Our target was a plasmid stabilization protein from Thermodesulfobacteriota, and the sequence we worked with may be only one domain of it. Proteins with this name are often the toxin half of a toxin-antitoxin pair.

Target sequence: MVFQIIYTERAKKDLDELKADKSKKKILKAIIKSIKFLAQNPKHPSLKTHQYYSIAPVYPGQRVWEAYAQDKTPAAYRVFWCYGPKKNQITIISITPHP

The site lay mostly on helices. Its greasy residues were L15, L28, I32, I35 and A39, with I5 and Y7 on neighboring strands and V2 in a loop. Around them stood many lysines: K12, K19, K29, K33 and K36. So this was an oily surface with a strongly positive rim.

The binder was a nanobody, numbered straight along its chain.

Starting design: EVQLVESGGGLVQPGGSLRLSCAASGFTETIYIMAWFRQAPGKEREGVSGIMMYTDETYYADSVKGRFTISSDNAKNTVYLQMNSLRPEDTAVYYCARTDNLSLDPLPPENMEYWGKGTLVTVSS

Computed backbone of the complex, before any changes:
């Protein structure tokens, strides 16, 4: 199943900060690739997806998941996401180097 | 309102070069793919090249590999198509297109969500 990606306002701000920071060009590329993998297959092994309990759910009944940027360069950025709000959608909640 | 505005088309001799530009405006700040398509008279619209913005991930139709180069100015939400070694068969209206769906191949026209109005490229003596 192919998913449409939806971004929260927090995720948009996180991406904007990465886009504006020249030192983060390589990690931004890795993050975008991880989002592409999420859209194609959230269970892709390179994402190392697992449930994350310390972030409140954005939608009722949806768990928060953590995925790693595909490229394991110095800043280990995490992509926090959930399914929904529609069945064919994934919502990116935040993108941070460490919770 | 969303817009894709192409520019840089014109008349050029065979073997010549042109650089097309496409500026995107009015879109939400997301991650997306920009692509170039072309349509010659009597032919179906075909994918030429694509780029996933903010990455080095590019796509080319076999017919243009080695002659055309796609690039981007991410800060200006602008993509370019450098067309070298132009041939008469490259004569077409060139369209800029965009999709926010990162998982789809950008060369099929049915995968694009937004289209520009096109710019004419004529390769002729």
């Amino acid at each position: 199943m192919v998913f449409q990606i939806i971004y929260t306002e927090r995720a948009k701000k996180d991406l904007d900060e990465l886009k504006a920071d020249k030192s983060k060009k390589k990690i931004l590329k890795a993050i975008i690739k991880s989002i592409k993998f999420l859209a194609q297959n959230p269970k892709h092994p390179s994402l190392k997806t697992h449930q994350y309990y310390s972030i409140a759910p954005v939608y009722p009944g949806q768990r928060v998941w953590e995925a790693y940027a595909q490229d394991k360069t110095p800043a280990a950025y995490r992509v926090f996401w959930c399914y929904g709000p529609k069945k064919n959608q994934i919502t990116i909640i935040s993108i941070t180097p460490h919770p | 309102e969303v817009q894709l505005v192409e520019s840089g088309g014109g008349l050029v001799q065979p073997g010549g070069s042109l650089r097309l530009s496409c500026a995107a405006s009015g879109f939400t700040e997301t991650i997306y793919i920009m692509a170039w398509f072309r349509q010659a008279p009597g032919k179906e619209r075909e994918g030429v090249s694509g780029i996933m913005m903010y990455t080095d991930e590019t796509y080319y139709a076999d017919s243009v590999k080695g002659r055309f180069t796609i690039s981007s100015d991410n800060a200006k939400n602008t993509v370019y198509l450098q067309m070298n070694s132009l041939r008469p068969e490259d004569t077409a209206v060139y369209y800029c297109a965009r999709t926010d769906n990162l998982s789809l191949d950008p060369l099929p026209p049915e995968n694009m969500e937004y289209w520009g109005k096109g710019t004419l490229v004529t390769v002729s003596s």

In its first binding loop, the binder's E29 formed a salt bridge with K19 but sat near the like-charged D16. T30 touched Y7 and gave K19 a backbone hydrogen bond, while I31 lay against L15 and I32. In the second loop, M52, Y54 and T55 covered I32 and its neighbors, D56 paired with K29, and E57 paired with K36. From the third loop, L102 reached I35.

Every structure and every binding outcome in this talk was computed; none was measured. Each mutant was compared with the incumbent, the best design up to that point.

## Trial 1

The first mutant carried I to V at position 31 and S to A at position 103. It was a better predicted binder than the starting design, and became the incumbent. V31 kept its contacts with L15 and I32 and added I35. S103 had made only faint contact with V2, A39 and Q40; A103 settled firmly against all three. Perhaps losing a polar hydroxyl suited the greasy V2 and A39, but the two mutations were never separated.

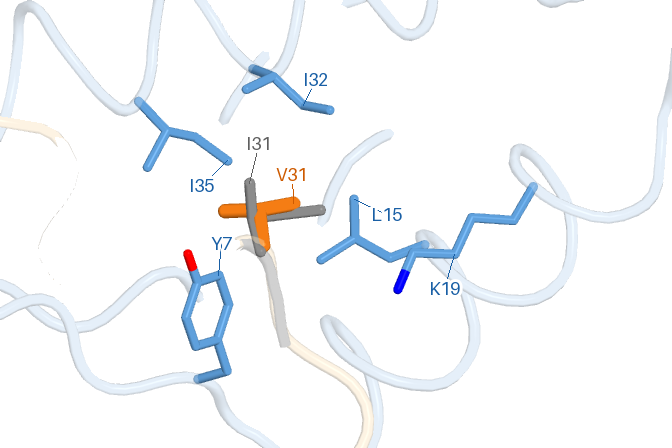
The I31V mutation, with the old side chain in gray, the new one in orange, and target residues Y7, L15, K19, I32 and I35 in blue. The close-ups each come from a single predicted structure, whose polar contacts are dashed; the discussion ignores those that don't recur across predictions.

## Trial 2

Next came T to P at position 30 and L to R at position 104. This mutant outperformed the incumbent in silico and replaced it. P30 kept the contact with Y7 and the backbone hydrogen bond to K19, and added L15. R104 largely gave up L104's contact with V2. Elsewhere, E57 rested more fully against K36, Y59 gained a hydrogen bond to K36, and V31 lost L15. The extra apolar contact at position 30 may have helped, though the pair arrived together.

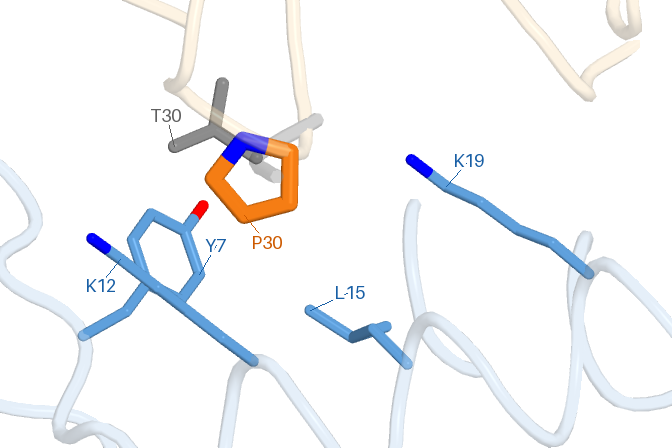
The T30P mutation beside target residues Y7, K12, L15 and K19.

## Trial 3

The third mutant combined D to E at position 56 with L to M at position 102. Its predicted affinity decreased, so the incumbent stayed. In the incumbent, D56 paired with K33; the longer E56 paired with K29 instead. M102 still touched I35 and K36, just as L102 had. Contacts from E57 to K36 and from A103 to V2 disappeared. Those losses may have mattered, since both replacements kept the general character of the originals.

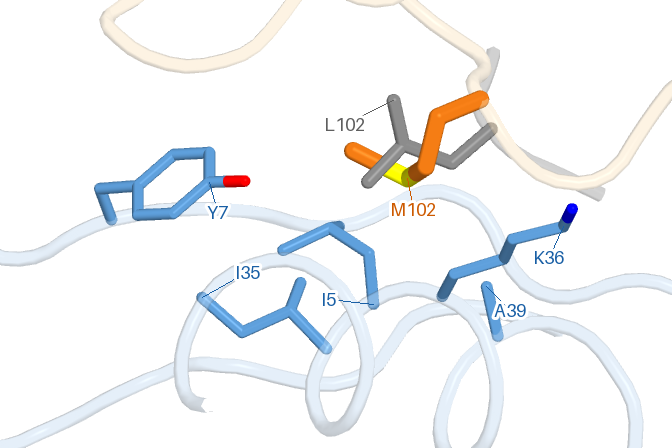
The L102M mutation near target residues I5, Y7, I35, K36 and A39.

## Trial 4

Here V became T at position 31, and L became Y at position 102. The mutant scored far below the incumbent in predicted binding, and neither mutation was kept. On paper it gained plenty: T31 added a hydrogen bond to Y7, and Y102's side chain bonded to the backbone of I32 and K36. E29 and P30 also picked up K12. But A103 lost V2, A39 and Q40 altogether. One plausible reading is that the larger tyrosine cost the loop its fit there.

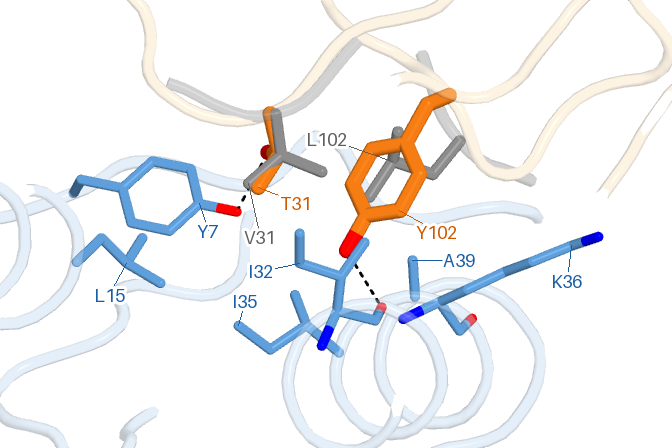
The V31T and L102Y mutations, with target residues Y7, L15, I32, I35, K36 and A39.

## Trial 5

Position 30 went from P to V, and position 102 from L to F. This was a much poorer predicted binder, and the incumbent remained in place. V30 held Y7 and the backbone hydrogen bond to K19 but lost L15. F102 touched more than L102 had, adding I5 and A39, while A103 lost V2 and Q40. Again, a bulky ring at 102 may have crowded its neighbor; more contacts at one position did not mean a better prediction.

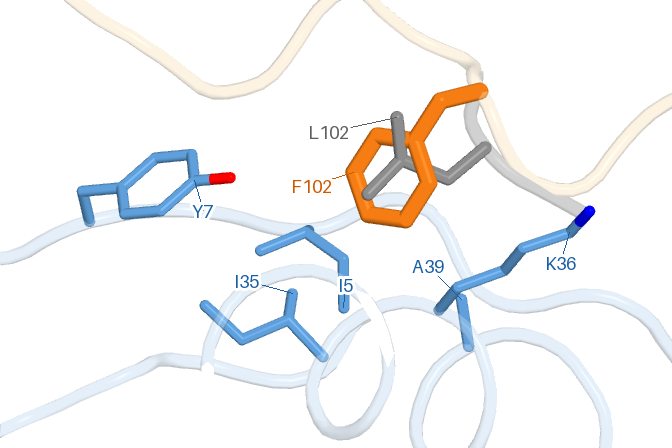
The L102F mutation among target residues I5, Y7, I35, K36 and A39.

## Trial 6

Now two aromatics side by side: P to W at position 30 and V to Y at position 31. The mutant was predicted to impair binding severely, and the incumbent stood. P30 had touched Y7 and L15, and V31 had touched Y7 and I32. For the mutant, the model gave no placement reliable enough to read contacts from. Two large rings may simply have been too much for a spot filled by small side chains.

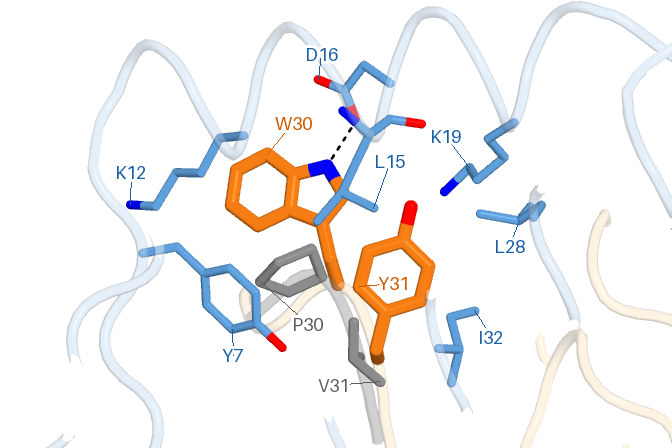
The P30W and V31Y mutations, with target residues Y7, K12, L15, D16, K19, L28 and I32.

## Trial 7

In the second loop, T became L at position 55 and E became F at position 57. The mutant fell far below the incumbent in silico, so both were dropped. T55 had rested on I32 and K33, while E57 had paired with K36. No trustworthy pose emerged for the mutant. The likeliest cost was electrostatic: phenylalanine carries no charge to answer K36.

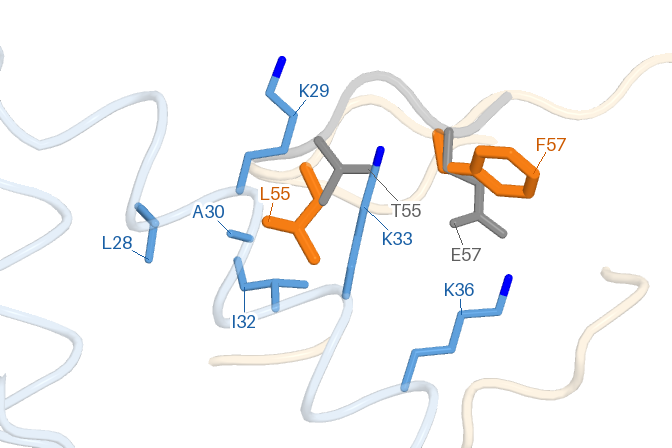
The T55L and E57F mutations, laid onto the earlier design's pose, near target residues L28, K29, A30, I32, K33 and K36.

## Trial 8

This mutant had P to E at position 30 and Y to G at position 54. Its predicted affinity decreased sharply, leaving the incumbent unchanged. E30 gained a salt bridge with K19 and still touched L15, but lost Y7 and came close to the like-charged D16. Y54 had covered K19, L28 and I32; G54, with no side chain to offer, left only traces of contact with K29 and I32. That lost surface probably hurt.

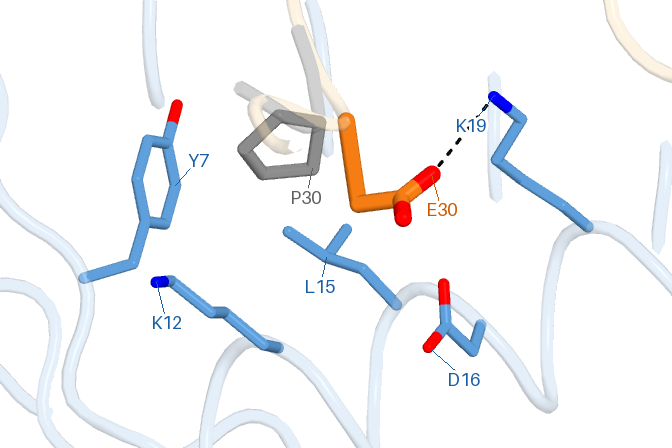
The P30E mutation beside target residues Y7, K12, L15, D16 and K19.

## Trial 9

V went back to I at position 31, and Y became P at position 54. The mutant underperformed the incumbent in silico and was set aside. I31 kept Y7 and I32 and even regained L15. P54 held K19 and I32 but lost L28. Further off, M52 lost I32, and Y59 and E57 lost their hydrogen bond and packing, respectively, at K36. Proline's smaller surface, without an aromatic ring, may have been part of the problem.

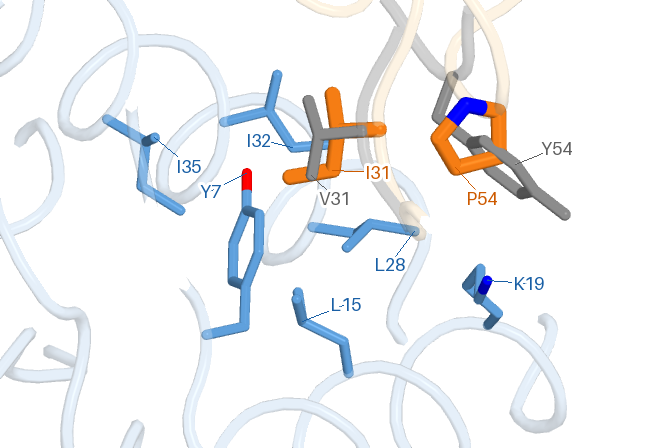
The V31I and Y54P mutations, with target residues Y7, L15, K19, L28, I32 and I35.

## Trial 10

Y became F at position 54, and D became S at position 56. This was a poorer predicted binder, and the incumbent held. F54 touched the same K19, L28 and I32 as Y54. S56 swapped the salt bridge with K33 for a hydrogen bond to K29. P30 gained K12, while E57 lost its packing against K36. Losing a negative charge beside so many lysines was a reasonable suspect.

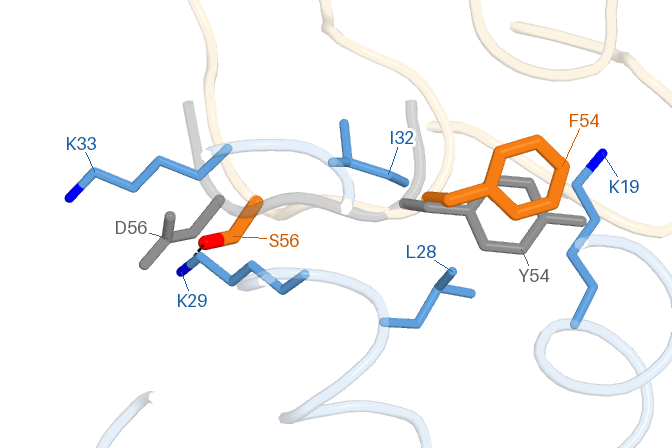
The Y54F and D56S mutations near target residues K19, L28, K29, I32 and K33.

## Trial 11

The mutations were Y to R at position 54 and R to Y at position 104. The mutant scored far below the incumbent on predicted binding, and nothing carried forward. R54 still touched K19 but lost L28 and I32. Y104 made firmer contact with V2 than R104 had. That gain did not rescue the design, perhaps because R54 set one positive charge against another at K19.

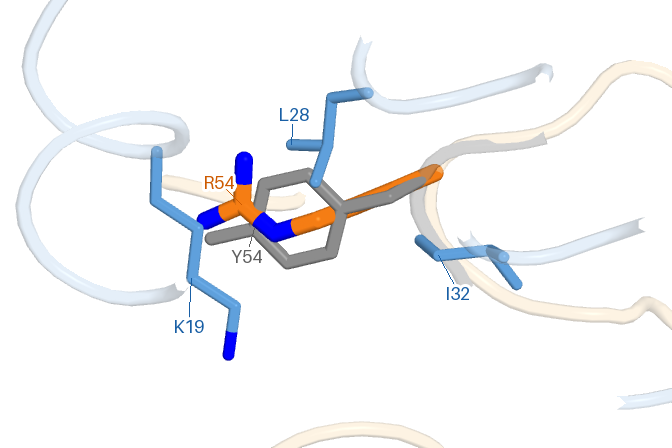
The Y54R mutation beside target residues K19, L28 and I32.

## Trial 12

T became Y at position 55, and A became Q at position 103. Together they were predicted to impair binding, so the incumbent stayed. Y55 spread over K29, I32, K33 and K36, more than T55 had reached. Q103 kept V2 and A39 but lost Q40, while E57 and L102 both lost packing against K36. The larger side chains may have disturbed their neighbors.

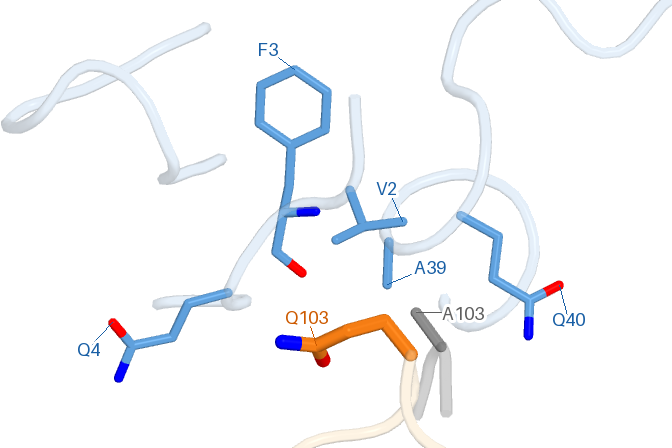
The A103Q mutation, with target residues V2, F3, Q4, A39 and Q40.

## Trial 13

Y became S at position 59, and L became I at position 102. The mutant came out level with the incumbent in predicted binding, and the incumbent was retained. S59 lost the hydrogen bond to K36 and any steady touch on the target. I102 kept both I35 and K36, as expected from a side chain of similar size and greasiness. Y59's bond seemed to count for little, unless isoleucine offset its loss.

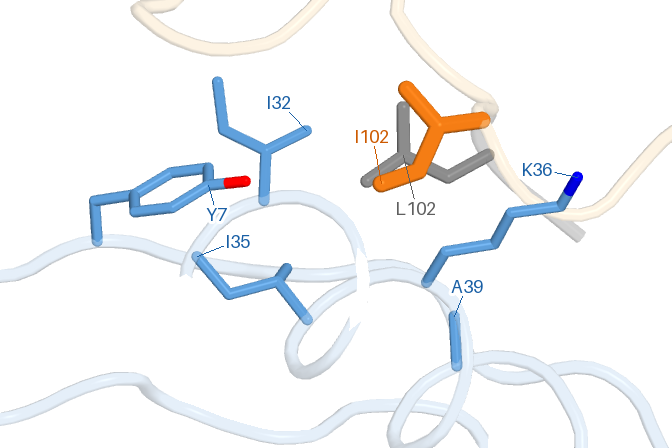
The L102I mutation among target residues Y7, I32, I35, K36 and A39.

## Trial 14

This time Y became N at position 54, and T became H at position 55. The mutant was a poorer predicted binder than the incumbent, which stood. N54 kept L28 and I32 but lost K19. H55 held I32 and K33 and added K29, and E57 lost its packing on K36. Asparagine, smaller and more polar than tyrosine, was probably a weaker cover for this patch.

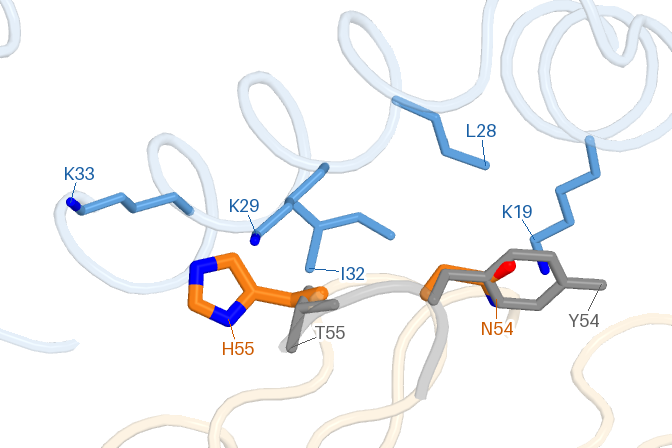
The Y54N and T55H mutations near target residues K19, L28, K29, I32 and K33.

## Trial 15

Y became F at position 54, and E became R at position 57. Predicted affinity decreased by a wide margin, and the incumbent was untouched. The model produced no dependable pose, so no new contacts could be read. The charge reversal at 57 was the likelier culprit: E57 had paired with K36, which an arginine would be expected to repel.

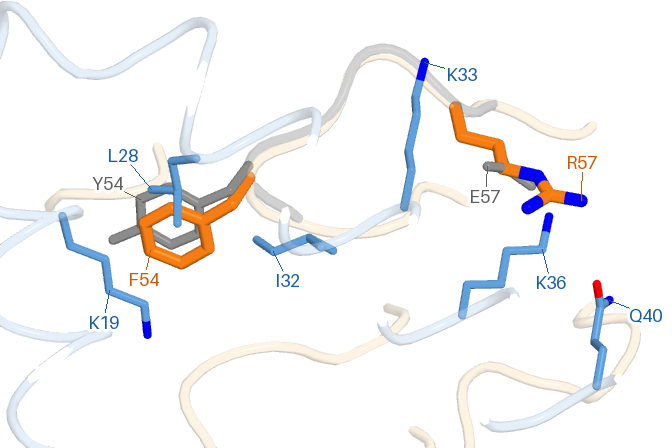
The Y54F and E57R mutations, laid onto the earlier design's pose, with target residues K19, L28, I32, K33, K36 and Q40.

## Trial 16

Last, P became I at position 30, and D became E at position 56. The mutant was far worse than the incumbent in silico and was rejected. I30 kept the backbone hydrogen bond to K19 but lost Y7 and L15. E56 found no steady partner, where D56 had paired with K33, and E57 lost packing on K36. Missing both greasy contact and a salt bridge plausibly explained the drop.

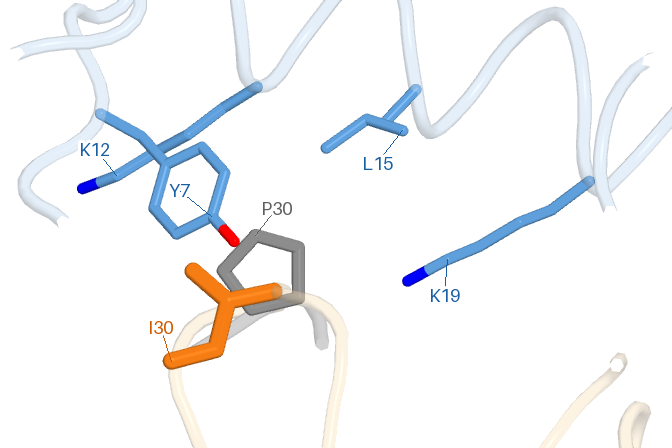
The P30I mutation beside target residues Y7, K12, L15 and K19.

## Where the design ended up

The overall best was the mutant from Trial 2, carrying I31V, S103A, T30P and L104R. It was a far better predicted binder than the starting design, and the model placed its interface with confidence.

Final design: EVQLVESGGGLVQPGGSLRLSCAASGFTEPVYIMAWFRQAPGKEREGVSGIMMYTDETYYADSVKGRFTISSDNAKNTVYLQMNSLRPEDTAVYYCARTDNLARDPLPPENMEYWGKGTLVTVSS

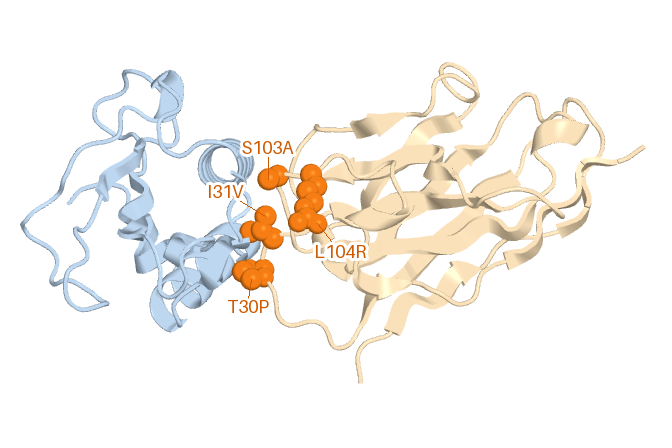
The whole final complex, with the target in pale blue, the binder in pale orange, and the side chains that differ from the start as orange spheres.

## What this target wanted from a binder

Every trial changed two positions at once, so these lessons are what the predictions favored, not proof about single residues.

At the first loop, they favored compact, apolar side chains: P30 against Y7 and L15, and V31 against Y7 and I32. Valine, isoleucine, tryptophan and glutamate at 30 all appeared in losing pairs, as did threonine, tyrosine and isoleucine at 31.

In the second loop, Y54 looked central, covering K19, L28 and I32. All five replacements lost in their pairs, although phenylalanine matched its contacts once. T55 did best left modest in size. Negative charge mattered at 56 and 57, facing K33 and K36. Aspartate was favored over glutamate at 56, and neither phenylalanine nor arginine served at 57. Y59 seemed the most tolerant.

In the third loop, position 102 favored a mid-sized greasy side chain against I35 and K36: leucine, or apparently isoleucine. Small, apolar A103 suited V2, A39 and Q40. R104 came in with a winning pair, but its contacts did not explain why.

The things to avoid were positive charge facing the lysines, bulky rings in the tight spots at 30, 31 and 102, and trusting a longer contact list over the fit of the whole interface.